Q: The target is lysozyme from Ophiocordyceps australis: MGTCAVLRRVLMSSFLSRLVAQDCIATATGSGVTINANEYGAIVSWAFNVGCPAARSSTLIRRLNRDESPQTVISEELPKWNKGNGKVLPGLVRRRRAEVELAEKPTSDPGLPAAGC

The starting design is this minibinder: NNNPNDGYISLIRLLYIFPKSVRSKLLSILPKLTKKEKEEVAKRLKKKREKVKKAFNKVLDSPSPEPDPKEAKEFKKAMEEMMKEVDKIVKEAN

In silico complex, binder last:
């Protein structure tokens, strides 16, 4: 647990989550959730679009917290978020496709858990 | 241009890299700040963050096969302005 875990808890406060969208996802996911940088980037972009409250309460985040495969969760859940005012918007359809495509690109760079201290 | 989403993906990657740098810099000074000073930092950065968010969503929400160059430039400029504000806050705290 050590000094690193204490600093992470302090810096993950609501104060920091208001500063950057990445902290919204980091605070909404459990400590056991592991995703790579491309998966994380896709989810952060999505959260910027739909807003932190909607993202936190989403089935996407719930499934990640149940340790479902990030690739499966992202590819199935992101495409559902394609509407504005009840209508499918072509821009959101394309944006979700770009986000899924990013997540599918392999990388060894970590996304979550957030880099140490 | 082999993949129409490559332009959008590169912009999403900038968003991921940028917050990591911001987090690291703010980590260096947060132990030095009082609660009141932390609230002031949050207020100063809130306006910059919302500008980044708005510019990012504008360029990413397009139905166009490629990001609009003017909108992409505005997003990058908004990110640079937020980084400058973070650097200023860090300098003031030291």
């Amino acid at each position: 647990m050590g000094t690193c875990a204490v600093l992470r808890r302090v810096l993950m406060s609501s104060f920091l989550s208001r500063l950057v969208a990445q902290d919204c996802i980091a605070t909404a996911t459990g400590s056991g959730v592991t995703i790579n940088a491309n998966e994380y980037g896709a989810i952060v972009s999505w959260a910027f679009n739909v807003g932190c409250p909607a993202a936190r309460s989403s089935t996407l985040i719930r499934r990640l917290n149940r340790d479902e495969s990030p690739q499966t969760v992202i590819s199935e859940e992101l495409p559902k978020w394609n509407k504005g005012n009840g209508k499918v918007l072509p821009g959101l359809v394309r944006r979700r496709r770009a986000e899924v495509e990013l997540a599918e690109k392999p990388t060894s760079d970590p996304g979550l858990p957030a880099a140490g201290c | 241009n082999n993949n129409p989403n490559d332009g959008y993906i590169s912009l999403i990657r900038l968003l991921y890299i940028f917050p990591k740098s911001v987090r690291s810099k703010l980590l260096s000074i947060l132990p030095k700040l009082t609660k009141k000073e932390k609230e002031e930092v949050a207020k100063r950065l809130k306006k910059k963050r919302e500008k980044v968010k708005k510019a990012f969503n504008k360029v990413l929400d397009s139905p166009s096969p490629e990001p609009d160059p003017k909108e992409a430039k505005e997003f990058k400029k908004a990110m640079e302005e937020m980084m400058k504000e973070v650097d200023k806050i860090v300098k003031e705290a030291n």

How does it sit?

A: The binder's first helix lays I9 and I12 against target L102, and Y16 against target A37 and Y40. Its second helix runs past target F15, L19 and F48 to R95, and the following loop hydrogen-bonds to target R94. Every structure and outcome here is a computational estimate, not a measurement. Each step builds on the best design so far and is compared with it.

Q: The first step changes binder Y to Q at position 8 and E to Q at position 39. Should I worry about binding?

A: Yes, it is predicted to worsen sharply, and no reliable pose emerges. Y8 rests against target R94, while E39 only grazes target F15. Losing the aromatic ring may matter, but the pairing leaves that uncertain. Neither mutation is kept.

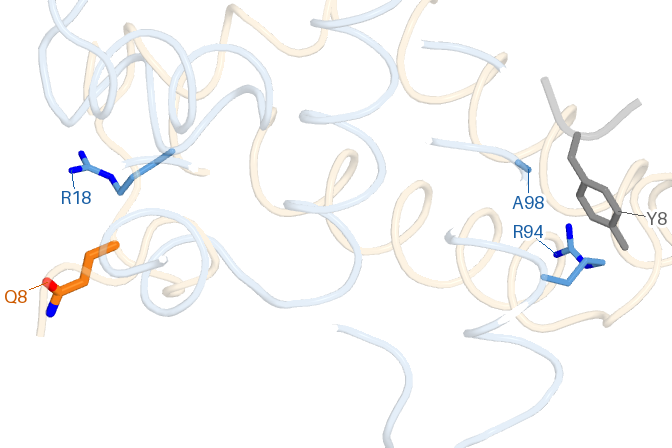
Y to Q at position 8, overlaid on the earlier pose near target R94 and A98, with the old side chain gray, the new one orange and target residues blue. Here and below, any dashes link polar atoms that lie close in one sampled model; the text follows the consensus of the predictions, so the two can differ.

Q: Say whether V to A at position 41 raises predicted binding.

A: It doesn't; predicted binding is flat. V41, in the second helix, only brushes target L19, and alanine makes no lasting contact, so there seems little to lose. V41 stays.

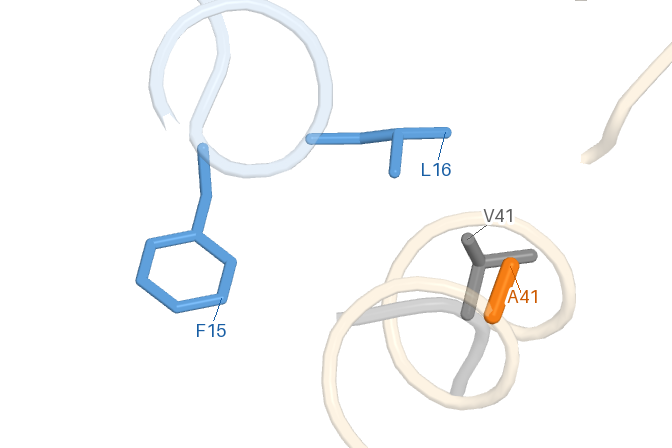
V to A at position 41, with target F15 and L16.

Q: Is weaker binding predicted for I to V at position 9 with L to I at position 30?

A: Yes, much weaker binding is predicted. In the first helix, the shorter V9 keeps target L102 and K105 but loses E101. The branched I30 keeps target F15 but loses L11 and L16. Either loss of coverage could be responsible, and both mutations are dropped.

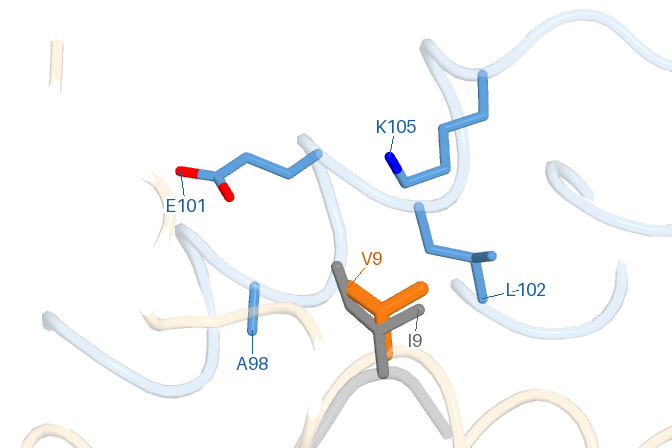
I to V at position 9, with target A98, E101, L102 and K105.

Q: What is your verdict on L to M at position 60 with E to L at position 71?

A: A large hindrance, by prediction. L60, late in the second helix, lies against target R95 and hydrogen-bonds through its backbone to R94. Methionine touches target F48 instead, and the pose shifts. Position 71 has no stable target contact either way, which makes position 60 the likelier cause, though it is not isolated. Neither is kept.

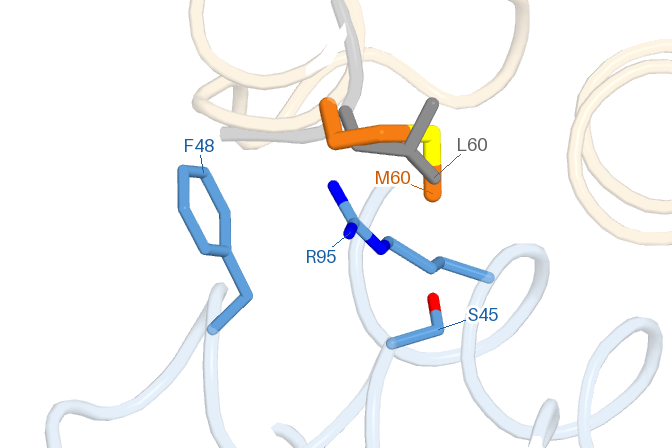
L to M at position 60 near target S45, F48 and R95, with the old binder overlaid on the new pose.

Q: How would you describe the impact of N to G at position 5 with A to Y at position 42?

A: Most likely strongly negative. N5, early in the first helix, touches target A98 and hydrogen-bonds to E101; glycine does neither. Y42 reaches beyond target F15 to R18 and L19, but the binder shifts. The ring may be too bulky, or the flexible glycine may loosen the helix. Both are discarded.

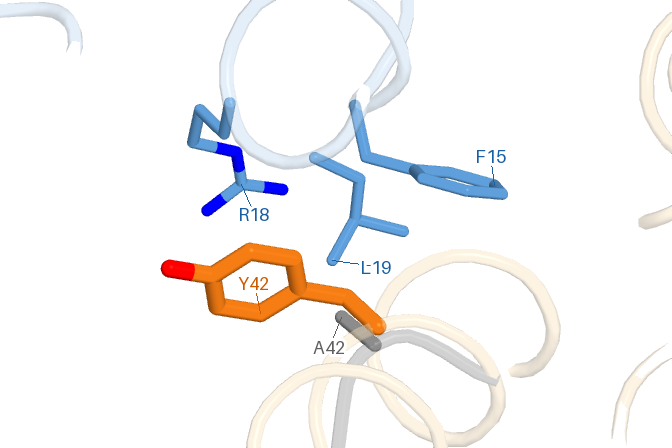
A to Y at position 42 near target F15, R18 and L19, with the old binder overlaid on the new pose.

Q: I'm worried D to F at position 61 might wreck binding. Should I be?

A: Yes, a steep decline is predicted. D61, at the end of the second helix, forms a salt bridge with target R95 and a hydrogen bond with N49. Phenylalanine can make neither and leans on target G91. This lone mutation suggests that the spot needs a polar, ideally acidic, partner. D61 stays.

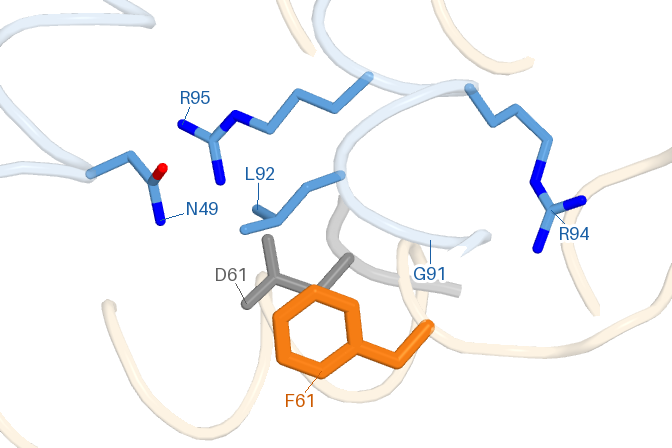
D to F at position 61, with target N49, G91, R94 and R95.

Q: Do P to Q at position 19 and P to D at position 63 raise predicted binding?

A: They do, according to the prediction. Q19, in the first helix, keeps proline's contacts with target V20 and Q22 and adds a hydrogen bond to the backbone of A21. In the loop, D63 stays on target P90, gives up G91 and gains a backbone hydrogen bond to R94. The added polar contacts plausibly help, though neither mutation can take sole credit. Both join the best design so far.

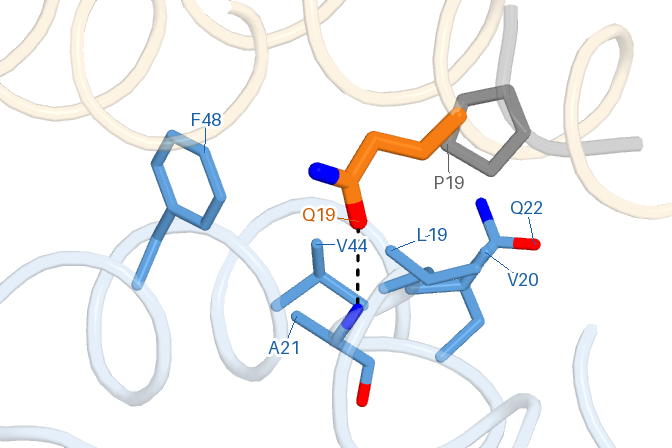
P to Q at position 19, with target V20, A21 and Q22.

Q: Is weaker binding expected with V to I at position 52?

A: No, comparable binding is expected. Both side chains sit against target F48 from the second helix, and the extra carbon apparently adds little. V52 stays.

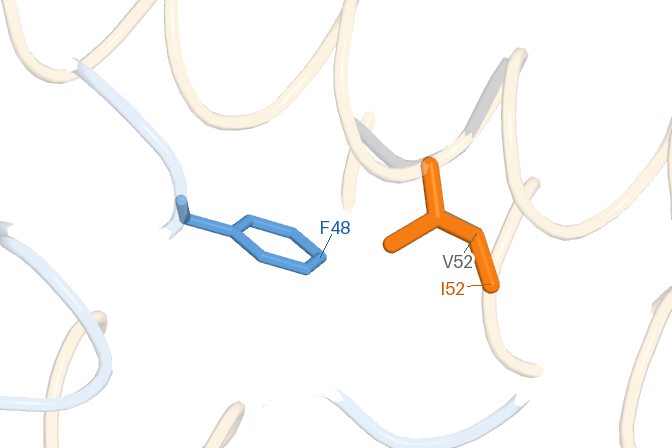
V to I at position 52, with target F48.

Q: Are S to G at position 62 and S to D at position 64 a help, a hindrance or neither?

A: Neither, in the model. G62 gains a backbone hydrogen bond to target R94, while position 64 loses its own. The loop seems to trade one attachment for another, and both serines remain.

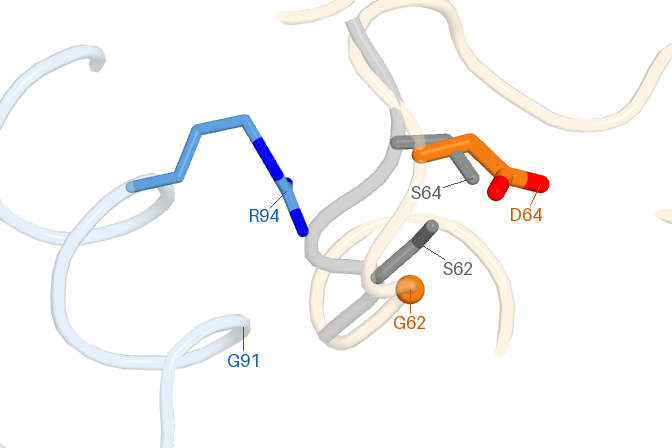
S to G at position 62 and S to D at position 64, with target G91 and R94.

Q: What impact does L to Y at position 30 have?

A: Negligible, most likely. L30 now touches target F15; tyrosine keeps that contact and adds V10. There appears to be room for a ring but no reward, so L30 stays.

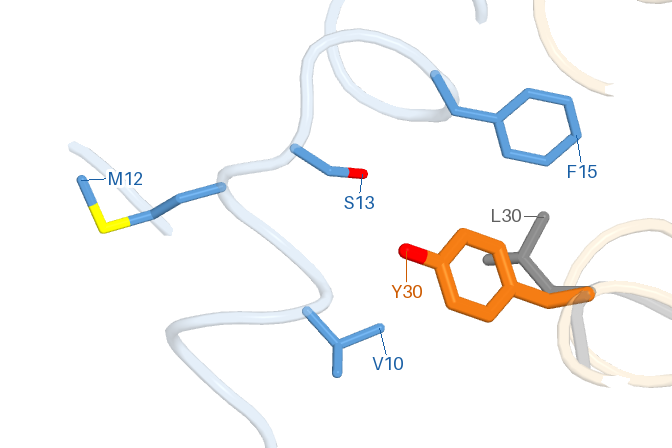
L to Y at position 30, with target V10 and F15.

Q: Should I worry about N to D at position 5 with F to L at position 56?

A: No, predicted binding hardly moves. D5 forms a salt bridge with target R97 but sits near the like-charged E101. In the second helix, L56 holds target F48 while losing phenylalanine's contacts with S45 and R95. Gains and losses may cancel, and neither mutation is kept.

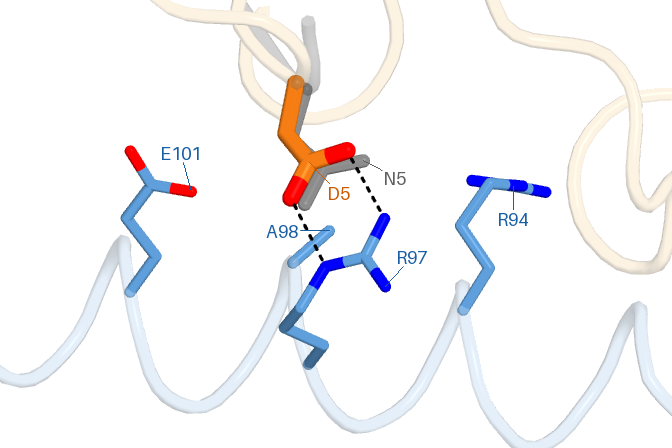
N to D at position 5, with target R94, R97, A98 and E101.

Q: Say whether K to Q at position 20 with R to Q at position 23 improves computed binding.

A: It doesn't; computed binding stays level. Position 20 only skims target Q22 either way. Binder R23, in the first helix, has a salt bridge to target D23 but also lies near target R8. Glutamine substitutes a hydrogen bond and removes that repulsion, perhaps an even trade. Neither carries forward.

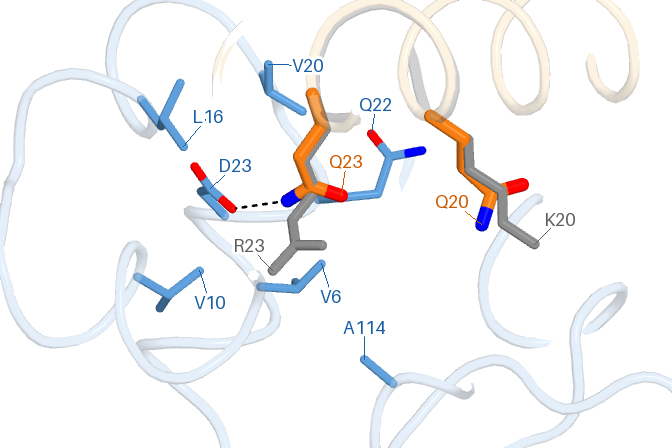
K to Q at position 20 and R to Q at position 23, with target V20, Q22 and D23.

Q: Is R to H at position 23 with L to V at position 26 expected to weaken binding?

A: No, similar binding is expected. Histidine also hydrogen-bonds to target D23 and touches L16, while V26 meets target F15 and L19 in place of L16. A neutral polar partner again seems enough for target D23. The best design so far is unchanged.

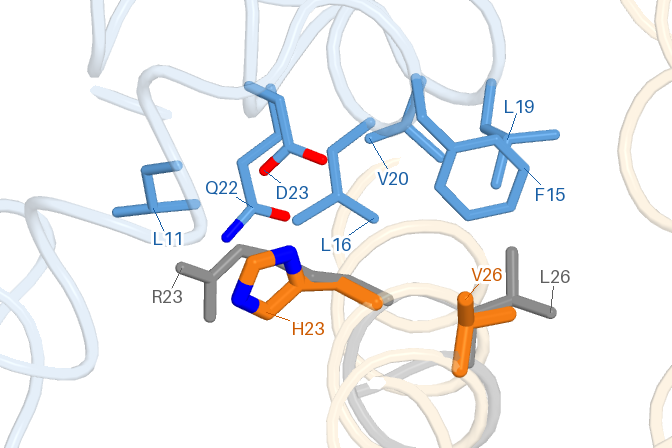
R to H at position 23 and L to V at position 26, with target F15, L16, L19 and D23.

Q: What is your verdict on N to L at position 5?

A: A predicted help. Asparagine's hydrogen bonds to target R94 and E101 disappear, and leucine nestles against R94, R97, A98 and E101. Charged side chains have nonpolar stems, and covering these together with the alanine probably outweighs hydrogen bonds that water can also supply. L5 joins the best design so far.

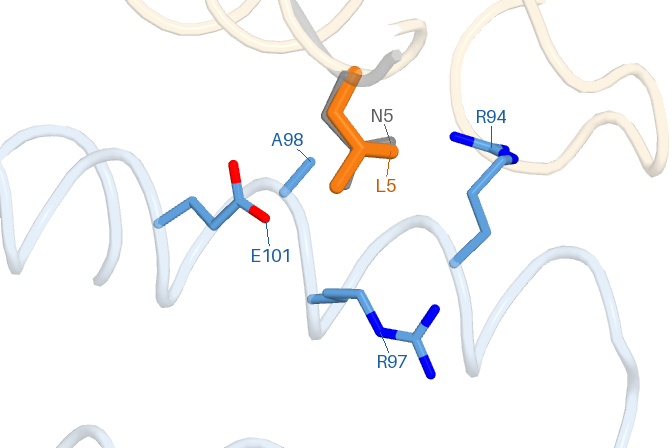
N to L at position 5, with target R94, R97, A98 and E101.

Q: How would you describe the effect of L to V at position 5 with I to N at position 12?

A: Most likely very negative, and the model finds no dependable pose. I12 sits among target S45, A98, E99 and L102, where a polar amide may be hard to bury. Valine also has less reach than L5, so the blame cannot be divided. Both are dropped.

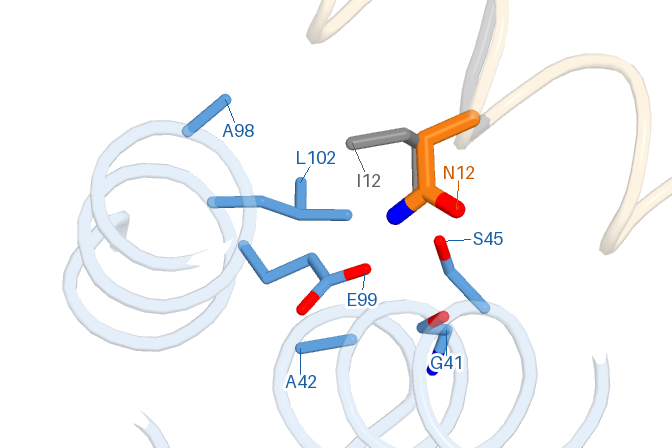
I to N at position 12, overlaid on the earlier pose near target S45, A98, E99 and L102.

Q: Should I fear for binding with S to M at position 62?

A: No, it is predicted to leave binding alone. Both residues hydrogen-bond to target R94 through the loop's backbone, so the side chain seems to matter little. S62 stays.

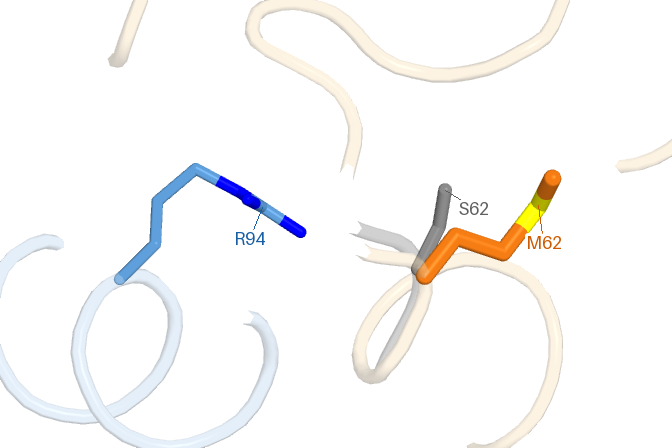
S to M at position 62, with target R94.

Q: Does L to K at position 5 raise predicted binding?

A: It doesn't; it lowers predicted binding. Lysine loses leucine's hold on target R94, R97, A98 and E101 and settles on nothing else. The arginines may repel its positive charge, despite the nearby glutamate. L5 stays.

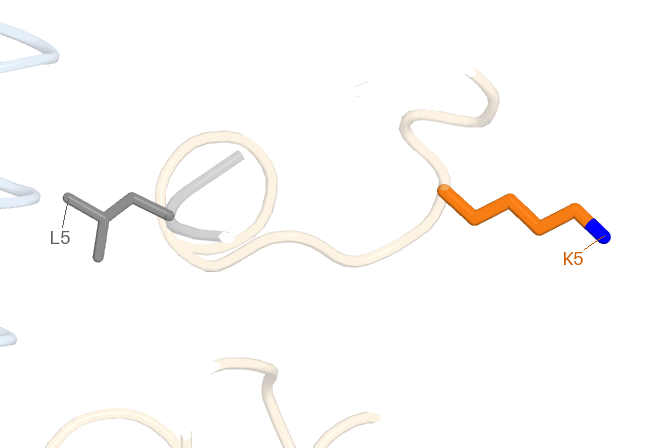
L to K at position 5, with the old binder overlaid on the new pose and no target residue close enough to draw.

Q: Is weaker binding predicted for I to Y at position 12 with F to I at position 56?

A: Yes, far weaker binding is predicted, with no trustworthy pose. Tyrosine may overfill the space I12 occupies by target S45, A98 and L102. Isoleucine also removes the ring lying against target S45, F48 and R95. The earlier tolerance of L56 points toward position 12, but branched isoleucine could behave differently. Neither is kept.

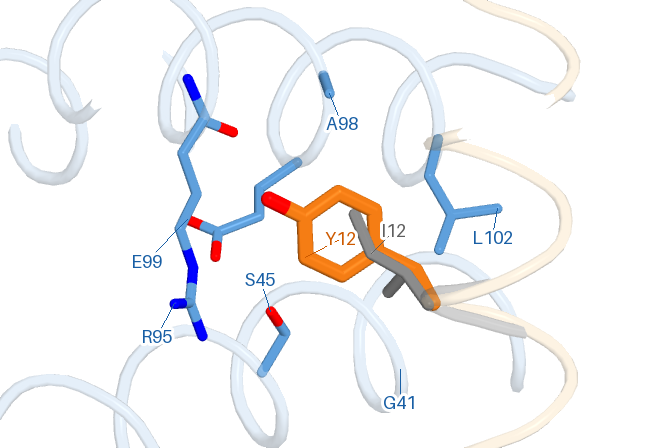
I to Y at position 12, overlaid on the earlier pose near target S45, A98, E99 and L102.

Q: Do Y to M at position 16 and A to M at position 42 help or hinder?

A: Neither, as modelled. M16 keeps target Y40 and G41 and adds V44, but loses A37 and Q22, including a backbone hydrogen bond. M42 settles against target R18 and L19, where alanine was only marginally in contact. These changes may offset each other, and neither is adopted.

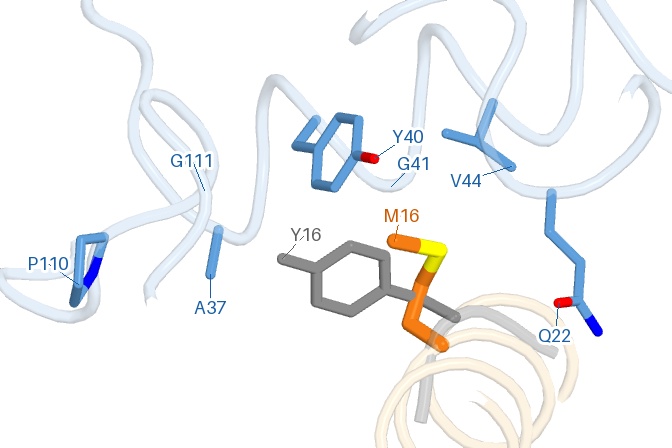
Y to M at position 16, with target Q22, A37, Y40, G41 and V44.

Q: Which design is best overall?

A: The one combining N to L at position 5, P to Q at position 19 and P to D at position 63. It is predicted to bind better than the start, with a confidently modelled interface.

Its sequence is: NNNPLDGYISLIRLLYIFQKSVRSKLLSILPKLTKKEKEEVAKRLKKKREKVKKAFNKVLDSDSPEPDPKEAKEFKKAMEEMMKEVDKIVKEAN

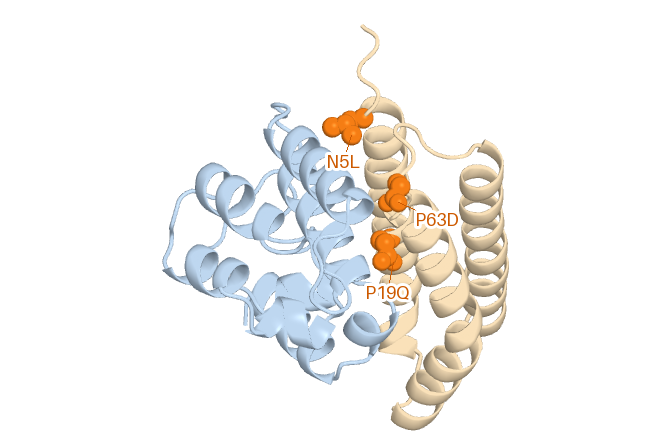
The whole final complex, with the target pale blue, the binder pale orange and side chains that differ from the start as orange spheres.

Q: What does this target want from a binder?

A: The predictions favor nonpolar side chains along the first helix: leucine at position 5 over target A98 and its charged neighbours, and isoleucines at positions 9 and 12 by target L102. They also favor keeping Y8 on target R94 and L60 on target R95, though the evidence for positions 8, 9, 12 and 60 comes from paired mutations. Binder V52 and F56 cover target F48, with some latitude among nonpolar residues.

Among polar contacts, the predictions favor aspartate at position 61 facing target R95, Q19 and D63 as a pair, and loop backbone hydrogen bonds to target R94. Position 23 accepts several polar partners for target D23, and positions 41 and 62 look forgiving.

The clearest things to avoid are lysine at position 5 and phenylalanine at position 61. Less certainly, the predictions disfavor a polar or bulky residue at position 12, a shorter one at position 9, and tyrosine at position 42.